The target is a bacterial 5-hydroxyisourate hydrolase, an enzyme of uric acid breakdown. The site lies mostly on its exposed beta strands and extends into neighboring loops.

Target sequence: MSLSTHVLDSARGRPAAGVPVRLESRKQDGWVPVAEATTDDDGRVREFVTDGPPEGVHRLVFDTETYFAGTRAFYPEVVVTFQITDAAEHHHVPLLLSPFAYSTYRGS

The binder is a nanobody (VHH), with starting sequence: EVQLLESGGGLVQPGGSLRLSCAASGFKDNRYTSSWVRQAPGKGPEWVSGIGLFRGSPYYADSVKGRFTISRDNSKNTLYLQMNSLRAEDTAVYYCARARVMINSPAGPFEYRGQGTLVTVSS

Computed backbone of the complex, before any changes:
Amino acid sequence: MSLSTHVLDSARGRPAAGVPVRLESRKQDGWVPVAEATTDDDGRVREFVTDGPPEGVHRLVFDTETYFAGTRAFYPEVVVTFQITDAAEHHHVPLLLSPFAYSTYRGS
Amino acid sequence: EVQLLESGGGLVQPGGSLRLSCAASGFKDNRYTSSWVRQAPGKGPEWVSGIGLFRGSPYYADSVKGRFTISRDNSKNTLYLQMNSLRAEDTAVYYCARARVMINSPAGPFEYRGQGTLVTVSS
Repeated sequence: MSLSTHVLDSARGRPAAGVPVRLESRKQDGWVPVAEATTDDDGRVREFVTDGPPEGVHRLVFDTETYFAGTRAFYPEVVVTFQITDAAEHHHVPLLLSPFAYSTYRGS
Repeated sequence: EVQLLESGGGLVQPGGSLRLSCAASGFKDNRYTSSWVRQAPGKGPEWVSGIGLFRGSPYYADSVKGRFTISRDNSKNTLYLQMNSLRAEDTAVYYCARARVMINSPAGPFEYRGQGTLVTVSS
């Protein structure tokens, strides 16, 4: 199945376009890069890998420093670690982002 | 009109070096990962190296690690591949390619690809 994200700029009430995002998978020796993309005009990466990542622990690393370039902000990156227990399901990991706060949840 | 134009190929002796360039034009934004893909005569395409916007991190196929260096100059909208310690098995047509998502292994489908530049490594 697929893995997606959606980044909303909470301070502006708009999609956060142009946020670089990397998918990494946990292995014995740490984190292995799997895929990367940049959010589109709707603030989305619609599918990181064909057929989705396998069961296990993964993380999305958001380069928020690039997104906030030229603006005072607290988070140079945001890392969201999550566990996939059923690789047949679609997984959506959104980010609500502002210069000094963020939140995430498991969406659909 | 979207274009990717490779240059810098040629004939070189084993152990030699070449620098490939890929000029991009007509893209409506800069939100693409960029890759070099090569195809040797009679073989399928092989992903060589990639770079995206995530901190400029480069990625390399095992067959070229330590010998090839990918880079880009965003002010010129140009992607480079520095190829050192060239071997006969590096002989191929080299294409630059772009996609919204880069998958480290295997390389995913590409949305755009240039016409290629031939690199021949021969004594």

All structures here are modeled, and every effect on binding is a prediction drawn from them, not a measurement. Numbering runs sequentially along each chain and follows no antibody scheme. The site includes the target's strand residues P33 to D40 and P20 to R22, along with D41, F48, V61, D63 and E77. Each variant is made from, and compared with, the best design so far, called the incumbent.

Q: What does F54D do in the binder's CDR2?

A: Predicted affinity decreases sharply. F54 rests against target P20, V21, R22, V61 and D63 and makes a backbone hydrogen bond to E36. With aspartate, the nanobody cannot be placed reliably. A short, charged side chain probably cannot replace a ring covering so much nonpolar surface, especially near the target's acidic D63.

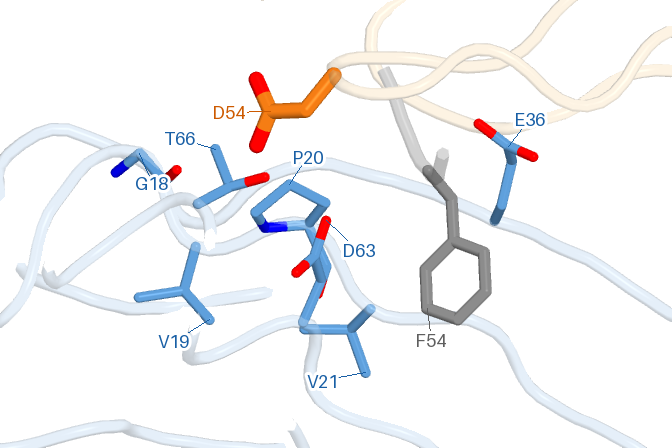
F54D, laid onto the earlier design's pose near target P20, V21, E36 and D63, with the old side chain gray, the new one orange and target residues blue. Only one of the repeated predictions is pictured each time, with dashes for its possible hydrogen bonds; a bond that most other predictions lack is treated as absent in the text.

Q: How does N104W, in CDR3, fare?

A: It is predicted to diminish binding. Tryptophan keeps the backbone pairing with target V34 and spreads across P33 to E36, but gives up asparagine's hydrogen bond to the P33 backbone. Binder L53 also loses its packing against target T38, and binder R55 against E77, suggesting that the bulky ring shifts the fit.

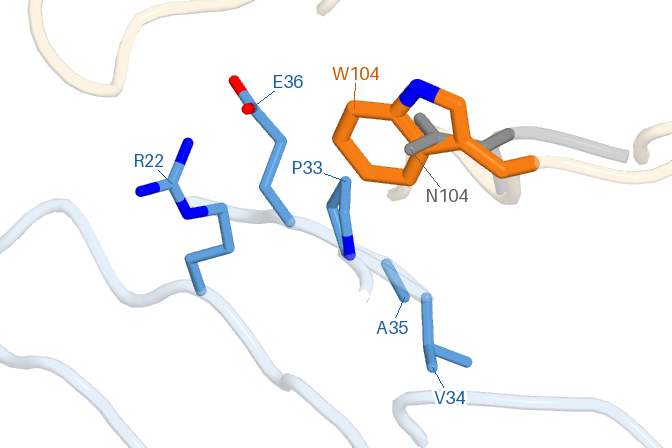
N104W beside target P33, V34, A35 and E36.

Q: What happens with R31N/I103T, in CDR1 and CDR3?

A: Predicted binding is much weaker. Binder R31 lies against target G18 and T38 and forms a salt bridge with D41; asparagine keeps only the T38 contact. Binder position 103 grazes the target either way, while R55 loses its packing against target E77. The missing salt bridge is a plausible cause, but the two changes are not separated.

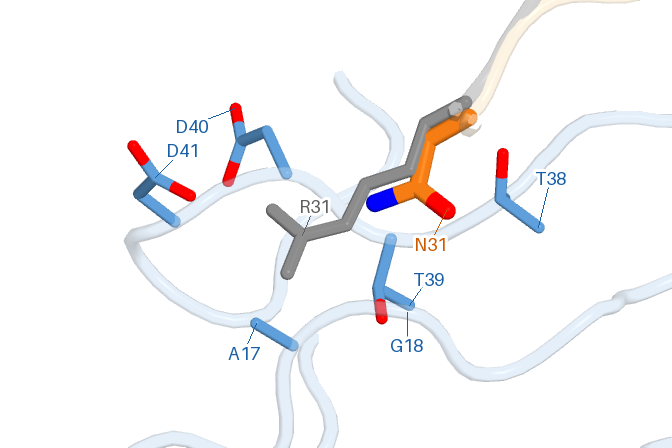
R31N near target G18, T38 and D41.

Q: What about N104I?

A: Predicted affinity increases greatly, and this variant becomes the incumbent. Isoleucine trades the hydrogen bond to the target's P33 backbone for packing against P33 and V34, and the backbone pairing with V34 remains. A compact aliphatic side chain seems to suit these nonpolar neighbors, even though binder R55 loses its packing against target E77.

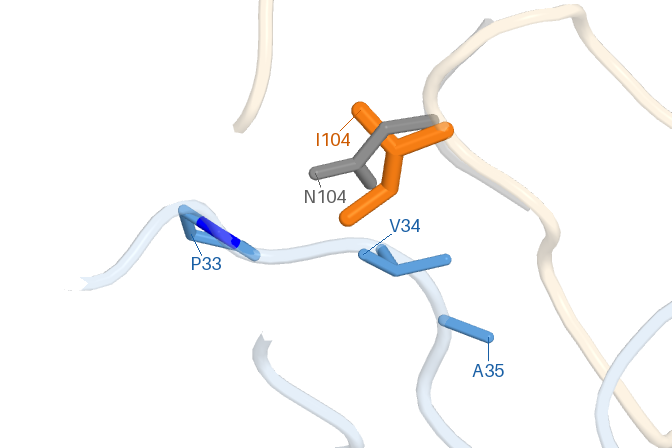
N104I beside target P33, V34 and A35.

Q: What follows from R31E?

A: The change is computed to be strongly unfavorable. Arginine touches target A17, G18 and T38 and pairs with D41, whereas glutamate holds no lasting contact, probably because D41 repels it. Elsewhere, binder L53 slips off target T38, and binder Y59 gains packing against E36.

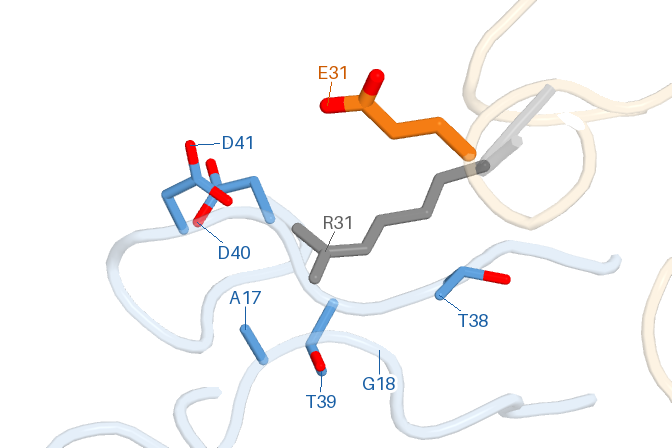
R31E near target A17, G18, T38 and D41.

Q: How does R55H, in CDR2, compare?

A: Predicted binding is about the same, so the incumbent stays. Arginine's salt bridge to target E77 gives way to histidine packing against D63. Either that bridge contributes little, as is common for exposed charge pairs, or the new contact offsets its loss.

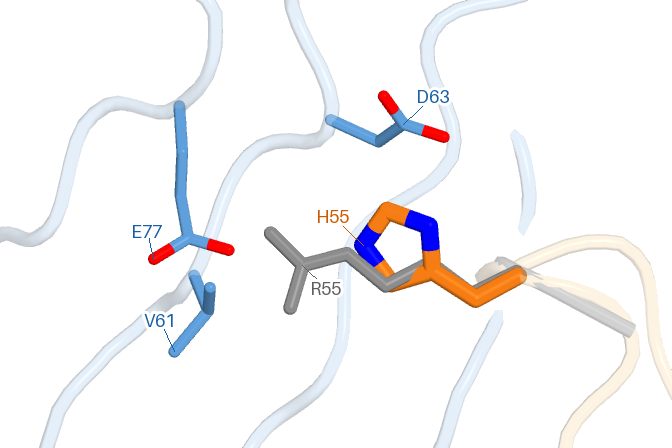
R55H near target V61, D63 and E77.

Q: What does S105W do in CDR3?

A: Predicted affinity hardly moves, and serine is kept. Serine only brushes target V34, and tryptophan only brushes V32 and V34, so the large ring apparently finds little surface to bury.

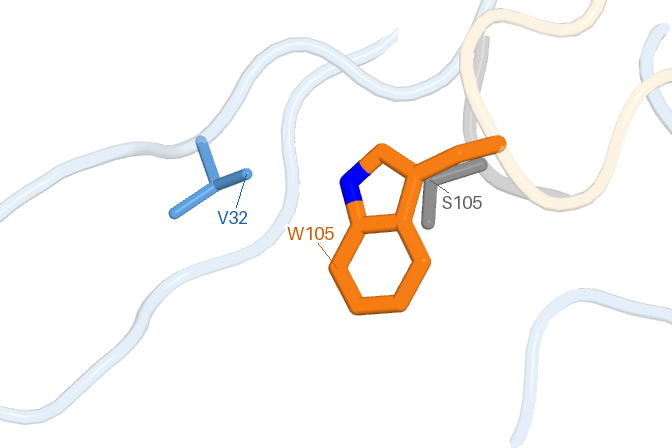
S105W near target V32.

Q: What is the effect of L53N, in CDR2?

A: It is predicted to boost binding and joins N104I in the incumbent. Leucine's packing against target T38 becomes a hydrogen bond, a contact with P20 appears, and the backbone bond to E36 persists. Binder R31 meanwhile loses contact with target A17 and G18. A polar group may suit this spot beside a threonine better than leucine does, though the new contacts alone do not establish why.

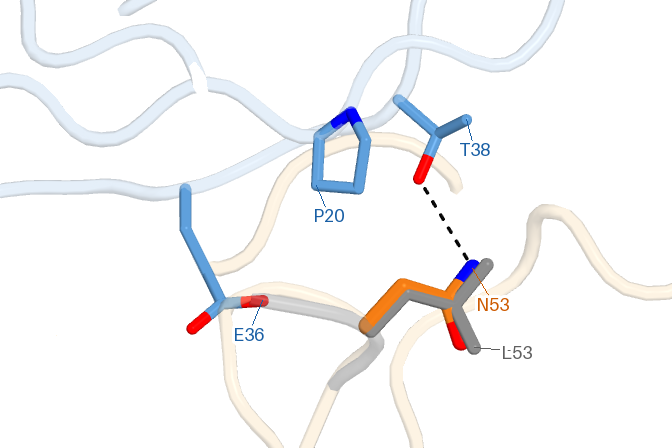
L53N among target P20, E36 and T38.

Q: How does the neighboring G52Y fare?

A: Predicted binding is far weaker. Glycine makes only glancing contact with target E36, and the tyrosine variant has no dependable bound arrangement. There may be no room for a ring, or the loop may need a backbone shape that glycine adopts most easily.

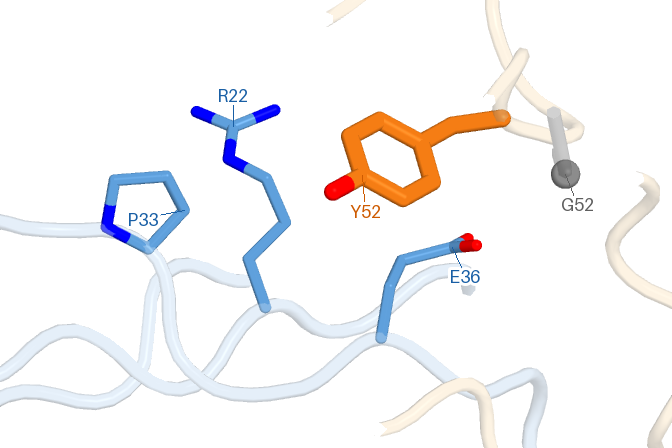
G52Y near target R22, P33 and E36.

Q: What happens with N53Y?

A: The change is computed to be neutral, and asparagine stays. Tyrosine retains the backbone bond to target E36 but loses the P20 contact and the hydrogen bond to T38. Those two contacts therefore seem dispensable, and they cannot fully explain asparagine's advantage over leucine.

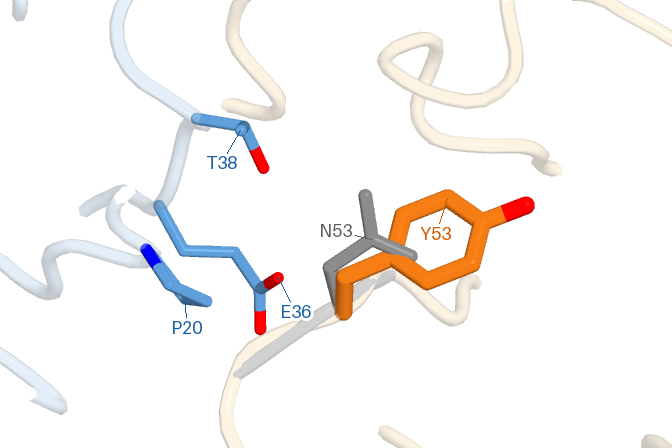
N53Y among target P20, E36 and T38.

Q: And G52V?

A: Predicted affinity decreases steeply. Valine presses against target E36, but the adjacent binder N53 loses its contacts with target P20, E36 and T38. Even this modest side chain appears to displace the loop, which fits the result for tyrosine at position 52.

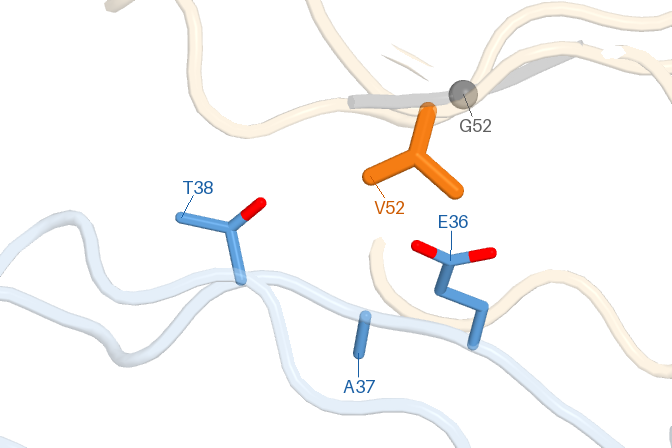
G52V beside target E36, A37 and T38.

Q: What does Y59F/I103V do, across CDR2 and CDR3?

A: Predicted binding is essentially unchanged, and neither change is kept. Without its hydroxyl, binder residue 59 loses hydrogen bonds to target R22 and E36, and its ring lies against R22 and P33 instead of P33 and E36. Valine at binder position 103 touches target V49 as isoleucine does. The hydroxyl looks optional, at least in this pairing.

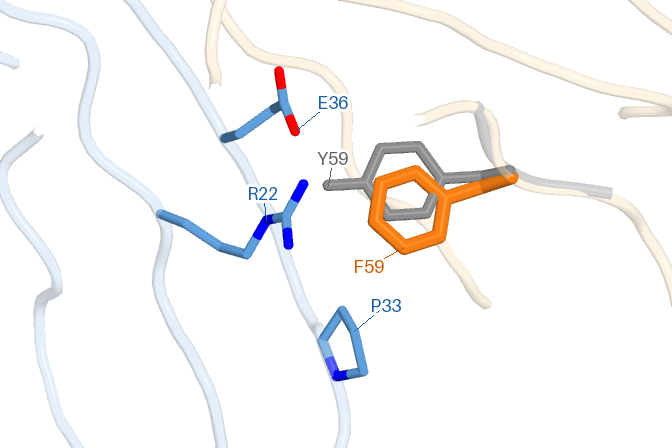
Y59F near target R22, P33 and E36.

Q: How does S57I/R100M, in the same two loops, compare?

A: Predicted affinity holds level, so the incumbent stands. Before and after, binder position 57 only skims target R22 and E36, and position 100 skims the strand around A37. Binder R31 gains a contact with target D40, while binder N53 loses one with P20. Both changed side chains seem peripheral.

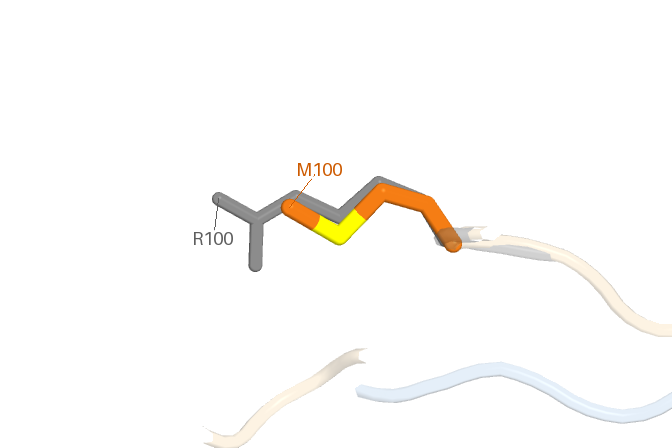
R100M, with no target residue close enough to be drawn.

Q: What about I104V?

A: It is computed to make little difference, and isoleucine remains. Valine loses the contact with target P33 but keeps both the packing and the backbone pairing with V34. A small branched hydrophobic group against V34 appears to be sufficient.

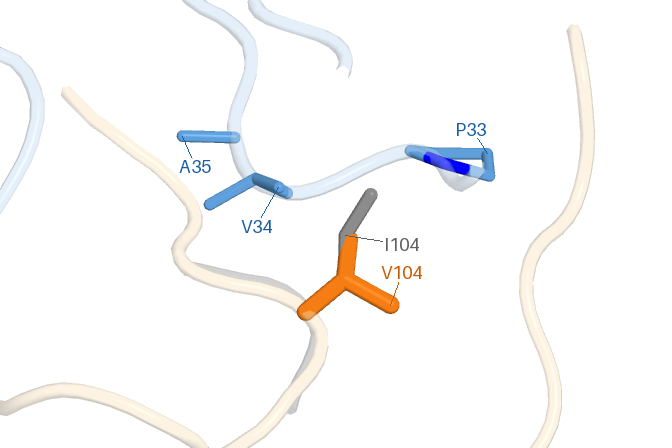
I104V beside target P33, V34 and A35.

Q: What comes of S105G/P106D, in CDR3?

A: Predicted binding is stronger, and both changes enter the incumbent. Serine only grazes target V34, and neither the proline nor the two new residues hold a steady contact. Elsewhere, binder T33 now packs against target E36. Direct contacts do not explain the gain; altered loop flexibility might, but neither change can be credited alone.

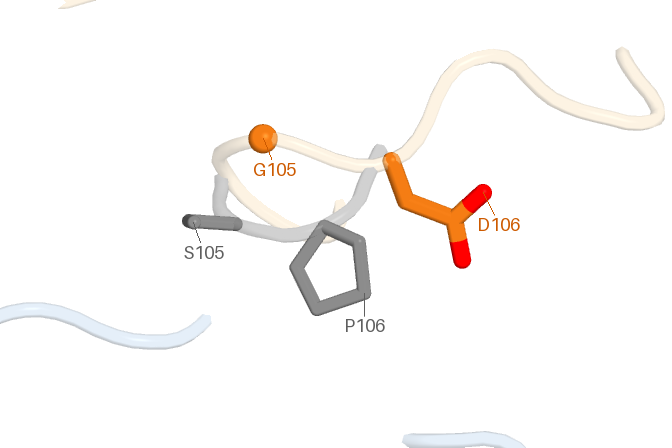
S105G/P106D, with no target residue near enough to be drawn.

Q: What does A99S do, also in CDR3?

A: Predicted affinity stays about where it is, and alanine is retained. Neither side chain engages the target consistently, so the added hydroxyl presumably has nothing to offer the interface.

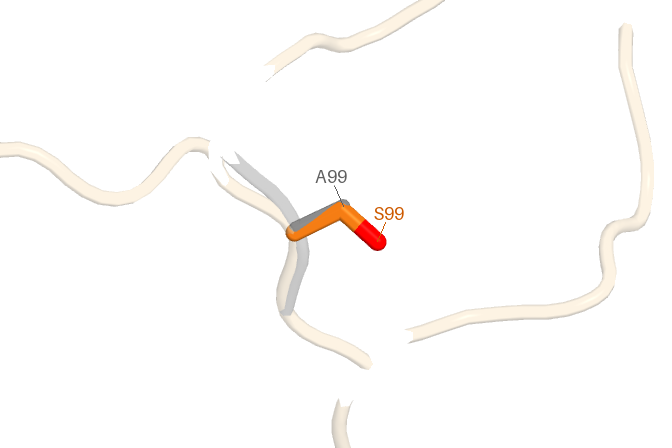
A99S, with no target residue within drawing range.

Q: How does N53T fare?

A: Predicted binding is comparable, leaving asparagine in place. Threonine preserves the backbone bond to target E36 and the hydrogen bond to T38, as another small polar residue might be expected to. The contact with target P20 disappears, as does that of binder T33 with target E36, at no evident cost.

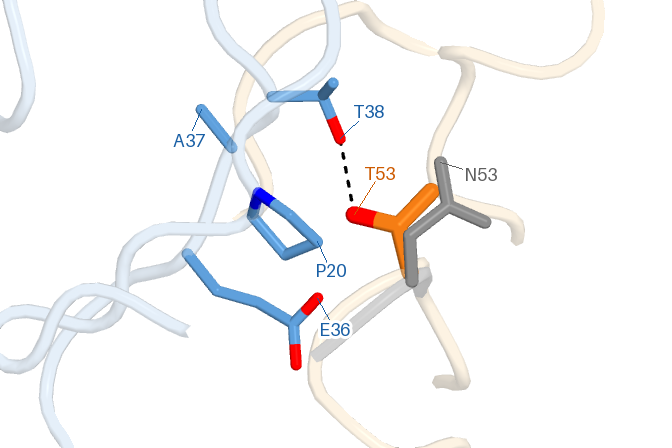
N53T among target P20, E36, A37 and T38.

Q: What is the effect of R31K?

A: The change is computed to be roughly neutral, and arginine stays. Lysine loses the contact with target A17 but still lies against T38 and forms the salt bridge with D41. Alongside the asparagine and glutamate variants, this suggests that positive charge matters more here than arginine's particular shape.

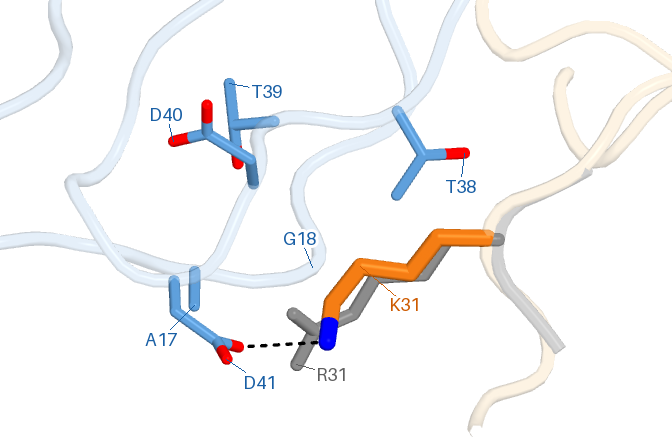
R31K near target A17, T38 and D41.

The best design overall carries L53N/N104I/S105G/P106D. Its predicted binding is far stronger than that of the starting design, and its interface is modeled with confidence.

Final sequence: EVQLLESGGGLVQPGGSLRLSCAASGFKDNRYTSSWVRQAPGKGPEWVSGIGNFRGSPYYADSVKGRFTISRDNSKNTLYLQMNSLRAEDTAVYYCARARVMIIGDAGPFEYRGQGTLVTVSS

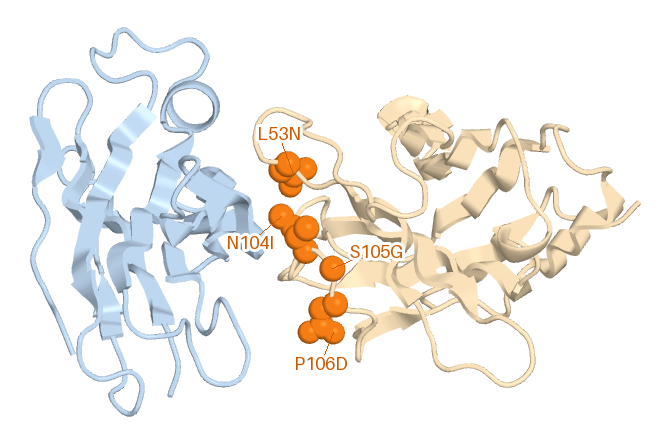
The whole final complex, with the target pale blue, the binder pale orange and side chains that differ from the start as orange spheres.

The predictions favor a binder that follows the target's P33 to T38 strand, with binder M102 and I104 pairing backbone to backbone with target E36 and V34. Beside them, binder V101 and I103 cover target A37, F48 and V49. The favored binder side chains are a compact hydrophobic one at 104 (isoleucine or valine), phenylalanine at 54 over the patch around target P20 and V61, and arginine or lysine at 31 facing target D41. Binder position 52 does best as glycine, while at 53 asparagine is favored over leucine, with threonine and tyrosine doing about as well. Glycine and aspartate at 105 and 106 help as a pair, probably indirectly.

Binder positions 55, 57, 59, 99 and 100 tolerate the changes tried. The predictions argue against acidic residues at 31 or 54, added bulk at 52, and asparagine or tryptophan at 104. Extra contacts are not enough in themselves: tryptophan at 104 and valine at 52 both touch more of the target locally, yet contacts elsewhere are lost and predicted affinity decreases.